Designing a minibinder for C1q and TNF related 1

How can a small helical protein grip a surface made mostly of loops, where exposed aromatic rings lie among charged side chains? Nonpolar groups gain from being sheltered from water, while buried charges need partners. That is the problem posed by this site on C1q and TNF related 1.

Target sequence: LYRQNQSEKGDRGERGMQGKFGKTGVAGSRGHAGPKGQKGSVGAPGERCKSHYAAFSVGRKKPLHSNDYYQTLIFDTEFVNLYDHFNMFTGKFYCYVPGIYYFSLNVHTWNQKETYLHIMRNGVEVVILYAQVSDRSIMQSQSVMLELQEQDEVWVRLYKGERENAVFSDEYDTYITFSGHLIKYSGDP

Starting binder, 64 residues: MERRLSDLSAEEVEKFKETARSYAEENGLEATEEDLEEILEVAVEAQVTDDDFEFLVDFRLRRR

Predicted complex (target, then binder):
């Protein structure tokens, strides 16, 4: 857990931006992503007319530097989130429709830093995204198909290693995205 | 790596809770003790930064 008050950003004026959007239409769209006790069990399960759809695409507009711990990559931008299967609060996709899924992770490297992330299924890393130290900042991607059972979680973490590992972003463009969708429902022949 | 809320000192826990309460007050949001405990649990497990903590606070409290 990152400690409070590190190099405090002087004034907390930036917090107002979230609050302003949150008290308008954005709050409505976020009302369906609950805490971890709501692994999508609230508001999302099995709508009768769309039982075989699952798709999300989320982004992040903030950098992240490694520390002594693995850090979950938290996303702050929502492009697609069918039935709220991706929980923006936990940073995890929760599987409600078992089947074969496609996932794609895109990041921007940070010059003079490594970039090393895991795509996780539950508590196990399944693939990595890794870029060695370079003089350039570039886009890197990793994708994988996974067969998931109901209640499986898929998420992304930044590998530990104090200040040597990072993903780049700025507040203007979305460089970091994580997306996934159902390819084949397990109940289909 | 496996940090849990119980691994924090009482002072650390209260400092995070007061940060979240201050955010809630400044933004006209209600925060119960249960809300704060849920936010902290997620934030510790995810090892979030201060900026991500603030996002989690805002997100959770507006979706009550």
């Amino acid at each position: 857990l990152y400690r409070q008050n590190q190099s405090e950003k002087g004034d907390r004026g930036e917090r107002g931006m979230q609050g302003k959007f949150g008290k308008t239409g954005v709050a409505g769209s976020r009302g369906h992503a609950g805490p971890k006790g709501q692994k999508g069990s609230v508001g999302a399960p099995g709508e009768r007319c769309k039982s075989h759809y699952a798709a999300f695409s989320v982004g992040r507009k903030k950098p992240l530097h490694s520390n002594d711990y693995y850090q979950t990559l938290i996303f702050d931008t929502e492009f697609v989130n069918l039935y709220d299967h991706f929980n923006m609060f936990t940073g995890k996709f929760y599987c409600y429709v078992p089947g074969i899924y496609y996932f794609s992770l895109n990041v921007h490297t940070w010059n003079q830093k490594e970039t090393y992330l895991h795509i996780m299924r539950n508590g196990v890393e399944v693939v990595i995204l890794y870029a060695q130290v370079s003089d350039r900042s570039i886009m890197q991607s990793q994708s994988v198909m996974l067969e998931l059972q109901e209640q499986d979680e898929v998420w992304v973490r930044l590998y530990k290693g104090e200040r040597e590992n990072a993903v780049f972003s700025d507040e203007y463009d979305t460089y970091i995205t994580f997306s996934g969708h159902l390819i084949k429902y397990s109940g289909d022949p | 790596m496996e940090r849990r809320l119980s691994d924090l000192s009482a002072e650390e826990v209260e400092k995070f809770k007061e940060t979240a309460r201050s955010y809630a007050e400044e933004n006209g949001l209600e925060a119960t003790e249960e809300d704060l405990e849920e936010i902290l649990e997620v934030a510790v497990e995810a090892q979030v930064t201060d900026d991500d903590f603030e996002f989690l606070v805002d997100f959770r409290l507006r979706r009550r």

Every structure and binding outcome here is a computational estimate, and none has been measured. Each step mutates the best design so far, the incumbent, and is judged against it. Mutations always refer to the binder, whose second and third helices make most of the starting contacts.

What follows from R3Q in the N-terminal loop and F59M in helix 3? The pair comes out far behind in the prediction. In the incumbent, binder Arg3 rests on target Tyr69, and binder Phe59 lies against target Arg30, Met88 and Phe89. The variant cannot be placed reliably, so its contacts are unknown. Losing either the long cation or the flat ring could be responsible.

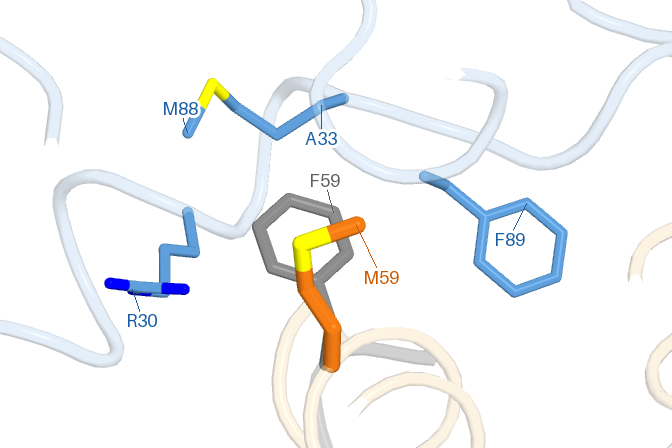
F59M is shown near target Arg30, Met88 and Phe89, with the old side chain gray, the new one orange and target residues blue. Dashes in these pictures mark polar contacts in a single prediction; a bond that most other predictions lack is treated as absent in the text.

How do F16Y, E45M and L56E, one in each helix, fare together? They are expected to reduce affinity greatly, and no dependable pose emerges. Binder Phe16 has no regular target partner, but Glu45 forms a salt bridge with target Lys92 and Leu56 sits against target Phe89. The mutations remove that ion pair and put a carboxylate where hydrocarbon met a ring, either of which might be costly.

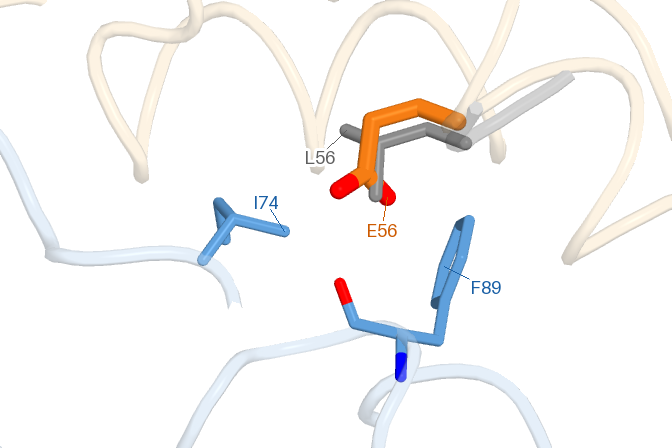
L56E is shown with target Ile74 and Phe89.

What about E38Q and E41D in helix 2? This variant is far inferior by the score, and its placement is uncertain. Binder Glu38 only grazes target Phe89, and Glu41 has no lasting contact, so the interface does not explain such a loss from mild substitutions.

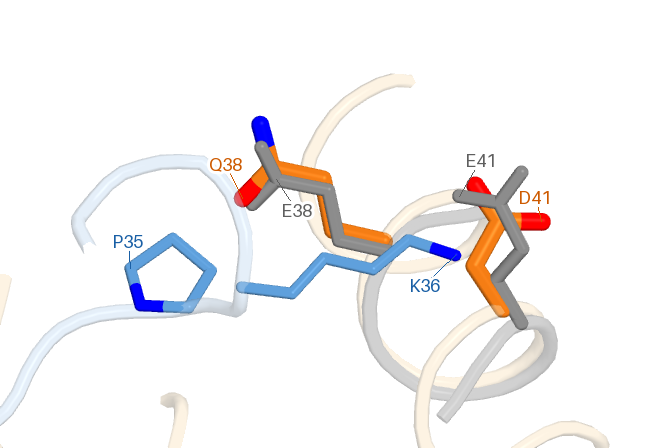
E38Q and E41D are shown with target Pro35 and Lys36.

What happens with T49F, in the loop before helix 3, and D51G, within that helix? The prediction puts them far behind. Binder Thr49 brushes target Leu64 and Gln71, whereas Phe49 finds no steady partner. Gly51 trades the aspartate's faint contacts with target Lys9 and Lys62 for a backbone hydrogen bond to Lys62, in a different pose. Glycine may weaken the helix, and the new ring may remain exposed.

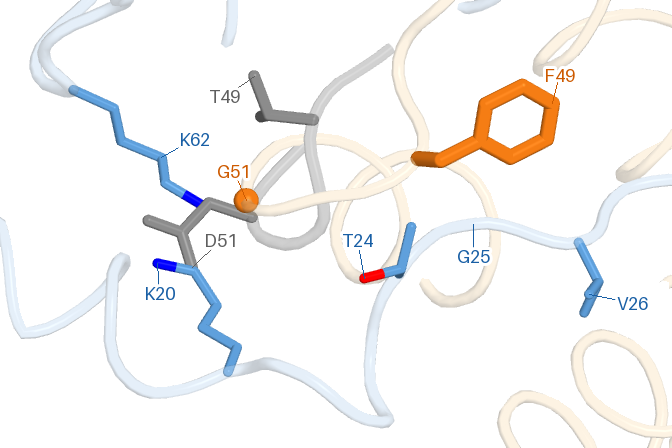
D51G and T49F are shown with target Lys20, Thr24, Val26 and Lys62.

Where do E38I in helix 2 and D51E and R60Y in helix 3 leave the design? They are expected to enhance affinity, and all three are carried into a new incumbent. In a changed pose, binder Ile38 settles against target Phe89, which the glutamate only skimmed. Binder Tyr60 takes over the arginine's contact with that ring, and the longer Glu51 makes fuller contact with target Lys62. A less charged enclosure for Phe89 plausibly helps, though no mutation can be credited alone.

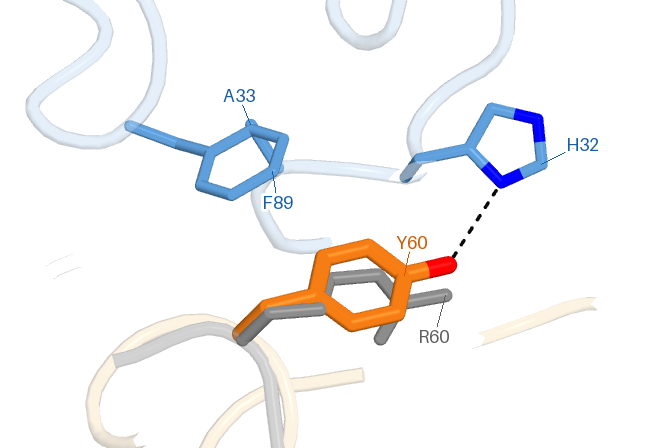
R60Y is shown with target His32, Ala33 and Phe89.

What is the effect of Q47S, in the loop after helix 2, with F59Y in helix 3? This design is superior by the score and becomes the incumbent, keeping both mutations. The pose shifts, and binder Ser47 retains the glutamine's contact with target Gln71 while giving up Tyr69. Binder Tyr59 meets target Met88 and Phe89 just as the phenylalanine did. The ring is preserved, but the contacts do not reveal the source of the gain.

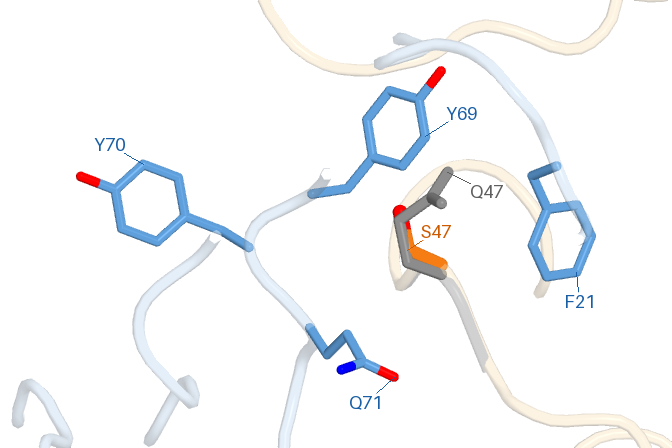
Q47S is shown with target Tyr69, Tyr70 and Gln71.

How does the design respond to T49S in the loop, with E51L and Y60V in helix 3? Predicted affinity drops sharply, and the pose changes. Binder Ser49 stays at the fringe, near target Leu64 and Gln71. Leu51 scarcely reaches target Lys62, and Val60 touches target Phe21 as well as Phe89. Losing an acid near the lysine may matter, as may replacing a broad ring with a small residue less suited to helices.

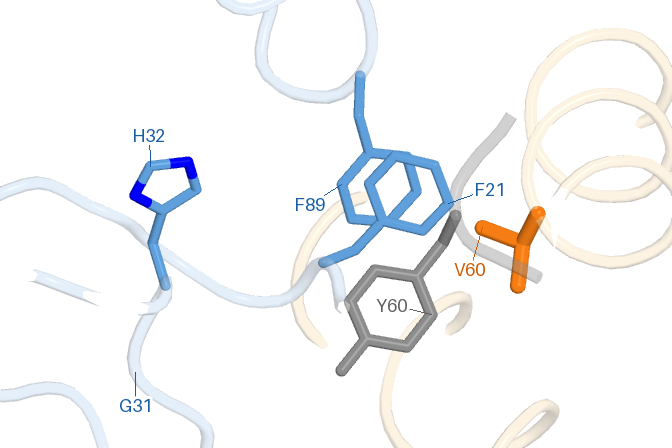
Y60V is shown with target Phe21, His32 and Phe89.

What comes of M1F at the N-terminus and I39L in helix 2? They are far inferior by the score. Binder Phe1 reaches target Tyr70 and Lys160, where the methionine had no steady partner, and Leu39 keeps the isoleucine's contact with target Phe89. The pose shifts, perhaps because leucine branches differently, but the contacts alone do not account for the loss.

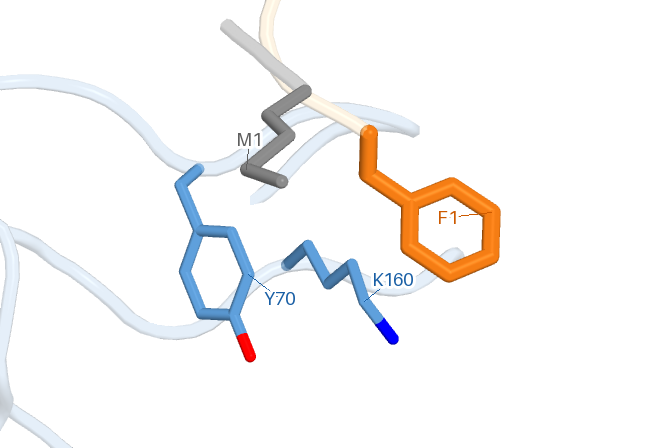
M1F is shown with target Tyr70 and Lys160.

How do A46H in helix 2 and D50M in helix 3 compare with the incumbent? They finish far behind in the prediction. Binder His46 keeps the alanine's backbone-to-backbone hydrogen bond with target Thr72, adding another hydrogen bond and side-chain contact there. Position 50 has no steady partner before or after. The pose changes, suggesting that histidine may be too bulky where the backbones approach so closely.

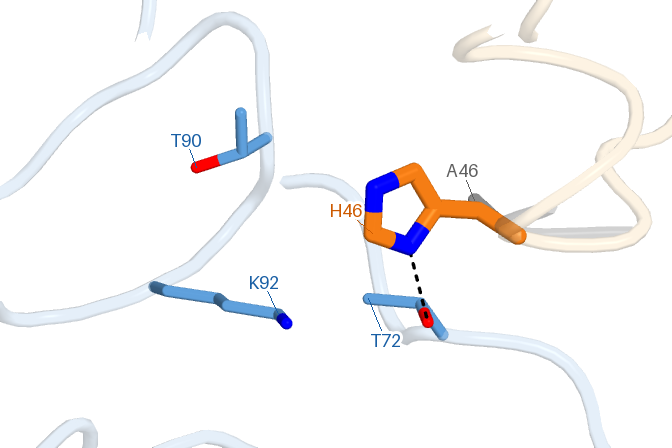
A46H is shown with target Thr72, Thr90 and Lys92.

What do L5E in the N-terminal loop, V42L in helix 2 and F55L in helix 3 bring? A large reduction in affinity is expected. Binder position 5 stays off the interface. Leu42 only grazes target Phe89 and Thr90, where valine fitted closely, and Leu55 keeps target Ile74 and Asp76 but loses Phe75. As the pose shifts, binder Ile38 and Ile39 leave Phe89, and Asp52 leaves Ile74. Binder Tyr59 gains contact and a hydrogen bond with the Asp76 backbone, and Arg63 reaches Phe89, but these apparently cannot compensate for the loosened helix 2.

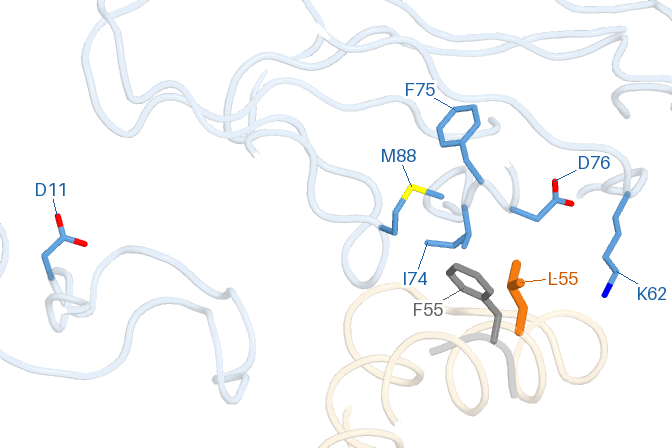
F55L is shown with target Ile74, Phe75 and Asp76.

What if F16Y in helix 1 accompanies V42R in helix 2? The result is far inferior by the score. In a different pose, binder Tyr16 picks up target Phe21, while Arg42 keeps target Phe89 but loses Thr90. Both leucine and arginine weaken the Thr90 contact, which suggests that this space suits compact valine, although neither is tested alone.

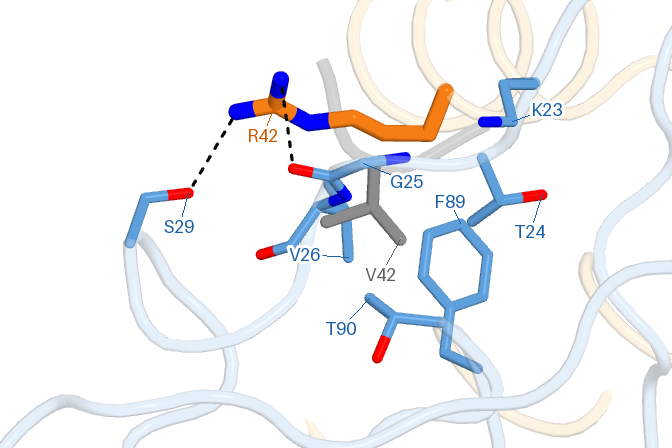
V42R is shown with target Thr24, Val26, Phe89 and Thr90.

How do D50E and Y59G, both in helix 3, turn out? They are expected to reduce affinity substantially. Binder position 50 still has no regular partner, while Gly59 gives up the tyrosine's contacts with target Met88 and Phe89. The pose shifts, and binder Asp52 loses target Ile74. Removing the ring and placing glycine in a helix is the likelier cause.

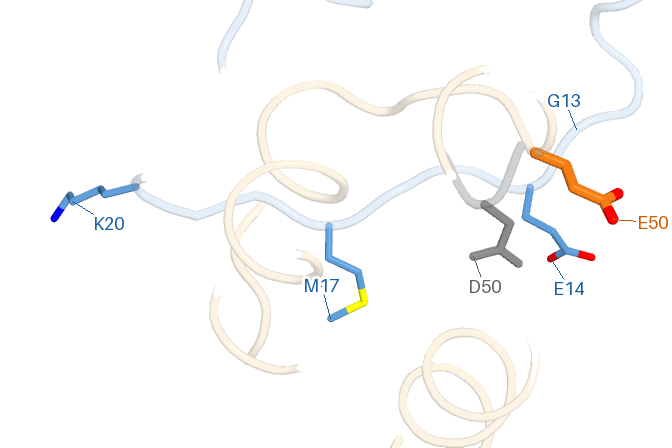
D50E is shown with target Glu14, Met17 and Lys20.

What results from R3D in the N-terminal loop and I39M in helix 2? The pair falls far behind in the prediction, with a different pose. Binder Asp3 loses the arginine's contact with target Tyr69, while Met39 still meets target Phe89. A short anion is a poor substitute for a long cation beside a ring. Shape at position 39 may also count, since neither methionine nor leucine reproduces isoleucine's branching.

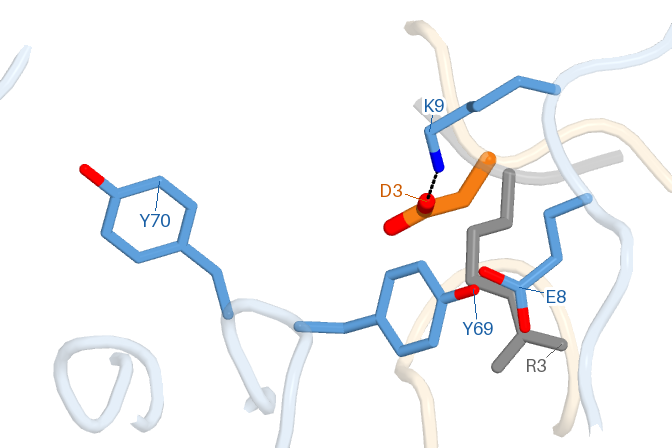
R3D is shown with target Glu8, Lys9, Tyr69 and Tyr70.

How does L8I in the N-terminal loop combine with L56W in helix 3? Together they are much inferior by the score. Binder position 8 stays clear of the target. Trp56 keeps the leucine's contact with target Phe89 and adds a hydrogen bond to its backbone. In the shifted pose, binder Ser47 bonds to the backbone of target Tyr70 and the Glu51 backbone bonds to target Lys62, but binder Asp52 loses target Ile74. The large indole may displace the helix at a cost that these bonds do not repay.

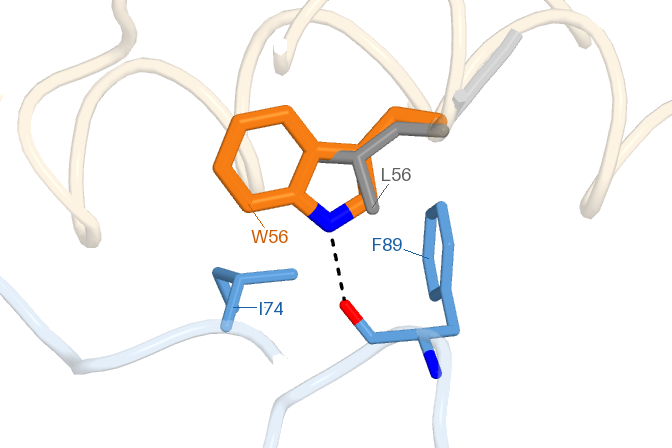
L56W is shown with target Ile74 and Phe89.

What do R4K in the N-terminal loop and V44M in helix 2 do? They come out about level in the prediction, and the incumbent stays. Neither binder position has a steady target contact before or after, which fits the similar outcome, although the modelled pose differs.

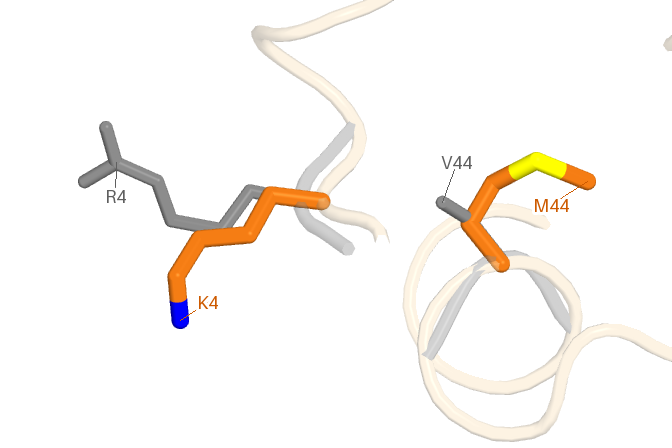
R4K and V44M are shown, with no target residue near enough to be drawn.

The best design overall carries E38I, Q47S, D51E, F59Y and R60Y. It is superior to the start by the score, and its interface is predicted with confidence.

Final sequence: MERRLSDLSAEEVEKFKETARSYAEENGLEATEEDLEIILEVAVEASVTDEDFEFLVDYYLRRR

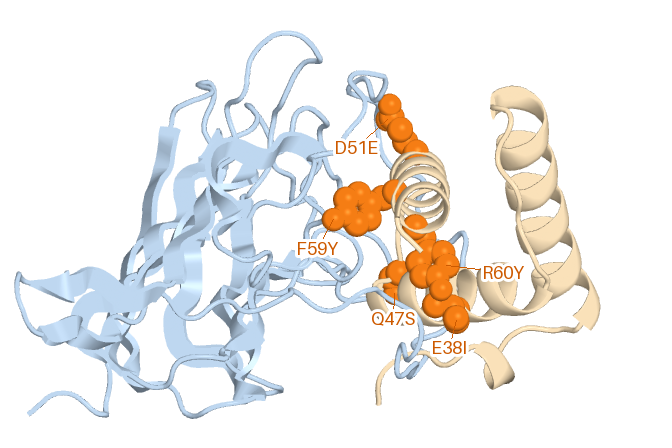
The final complex is shown with the target pale blue, the binder pale orange and the side chains that differ from the start as orange spheres.

Because the mutations come in groups, the preferences of single positions remain inferences. The predictions favor enclosing target Phe89 with uncharged side chains of the right shape: branched Ile38 and Ile39, compact Val42, which also meets target Thr90, medium-sized Leu56, and aromatic Tyr59 and Tyr60. Binder Tyr59 also covers target Met88, and the ring of Phe55 spans target Ile74, Phe75 and Asp76.

Around this core, the predictions favor acids facing the target's basic residues, with binder Asp52 bridging to target Arg60 and Lys62 and binder Glu51 lying against Lys62. They also favor small Ala46 at the backbone hydrogen bond to target Thr72, Ser47 beside target Gln71, and Arg3 on target Tyr69. They weigh against new charges or extra bulk at binder positions 42 and 56, glycine in helix 3, loss of the rings at 55, 59 and 60, and added hydrogen bonds that come with a disturbed fit.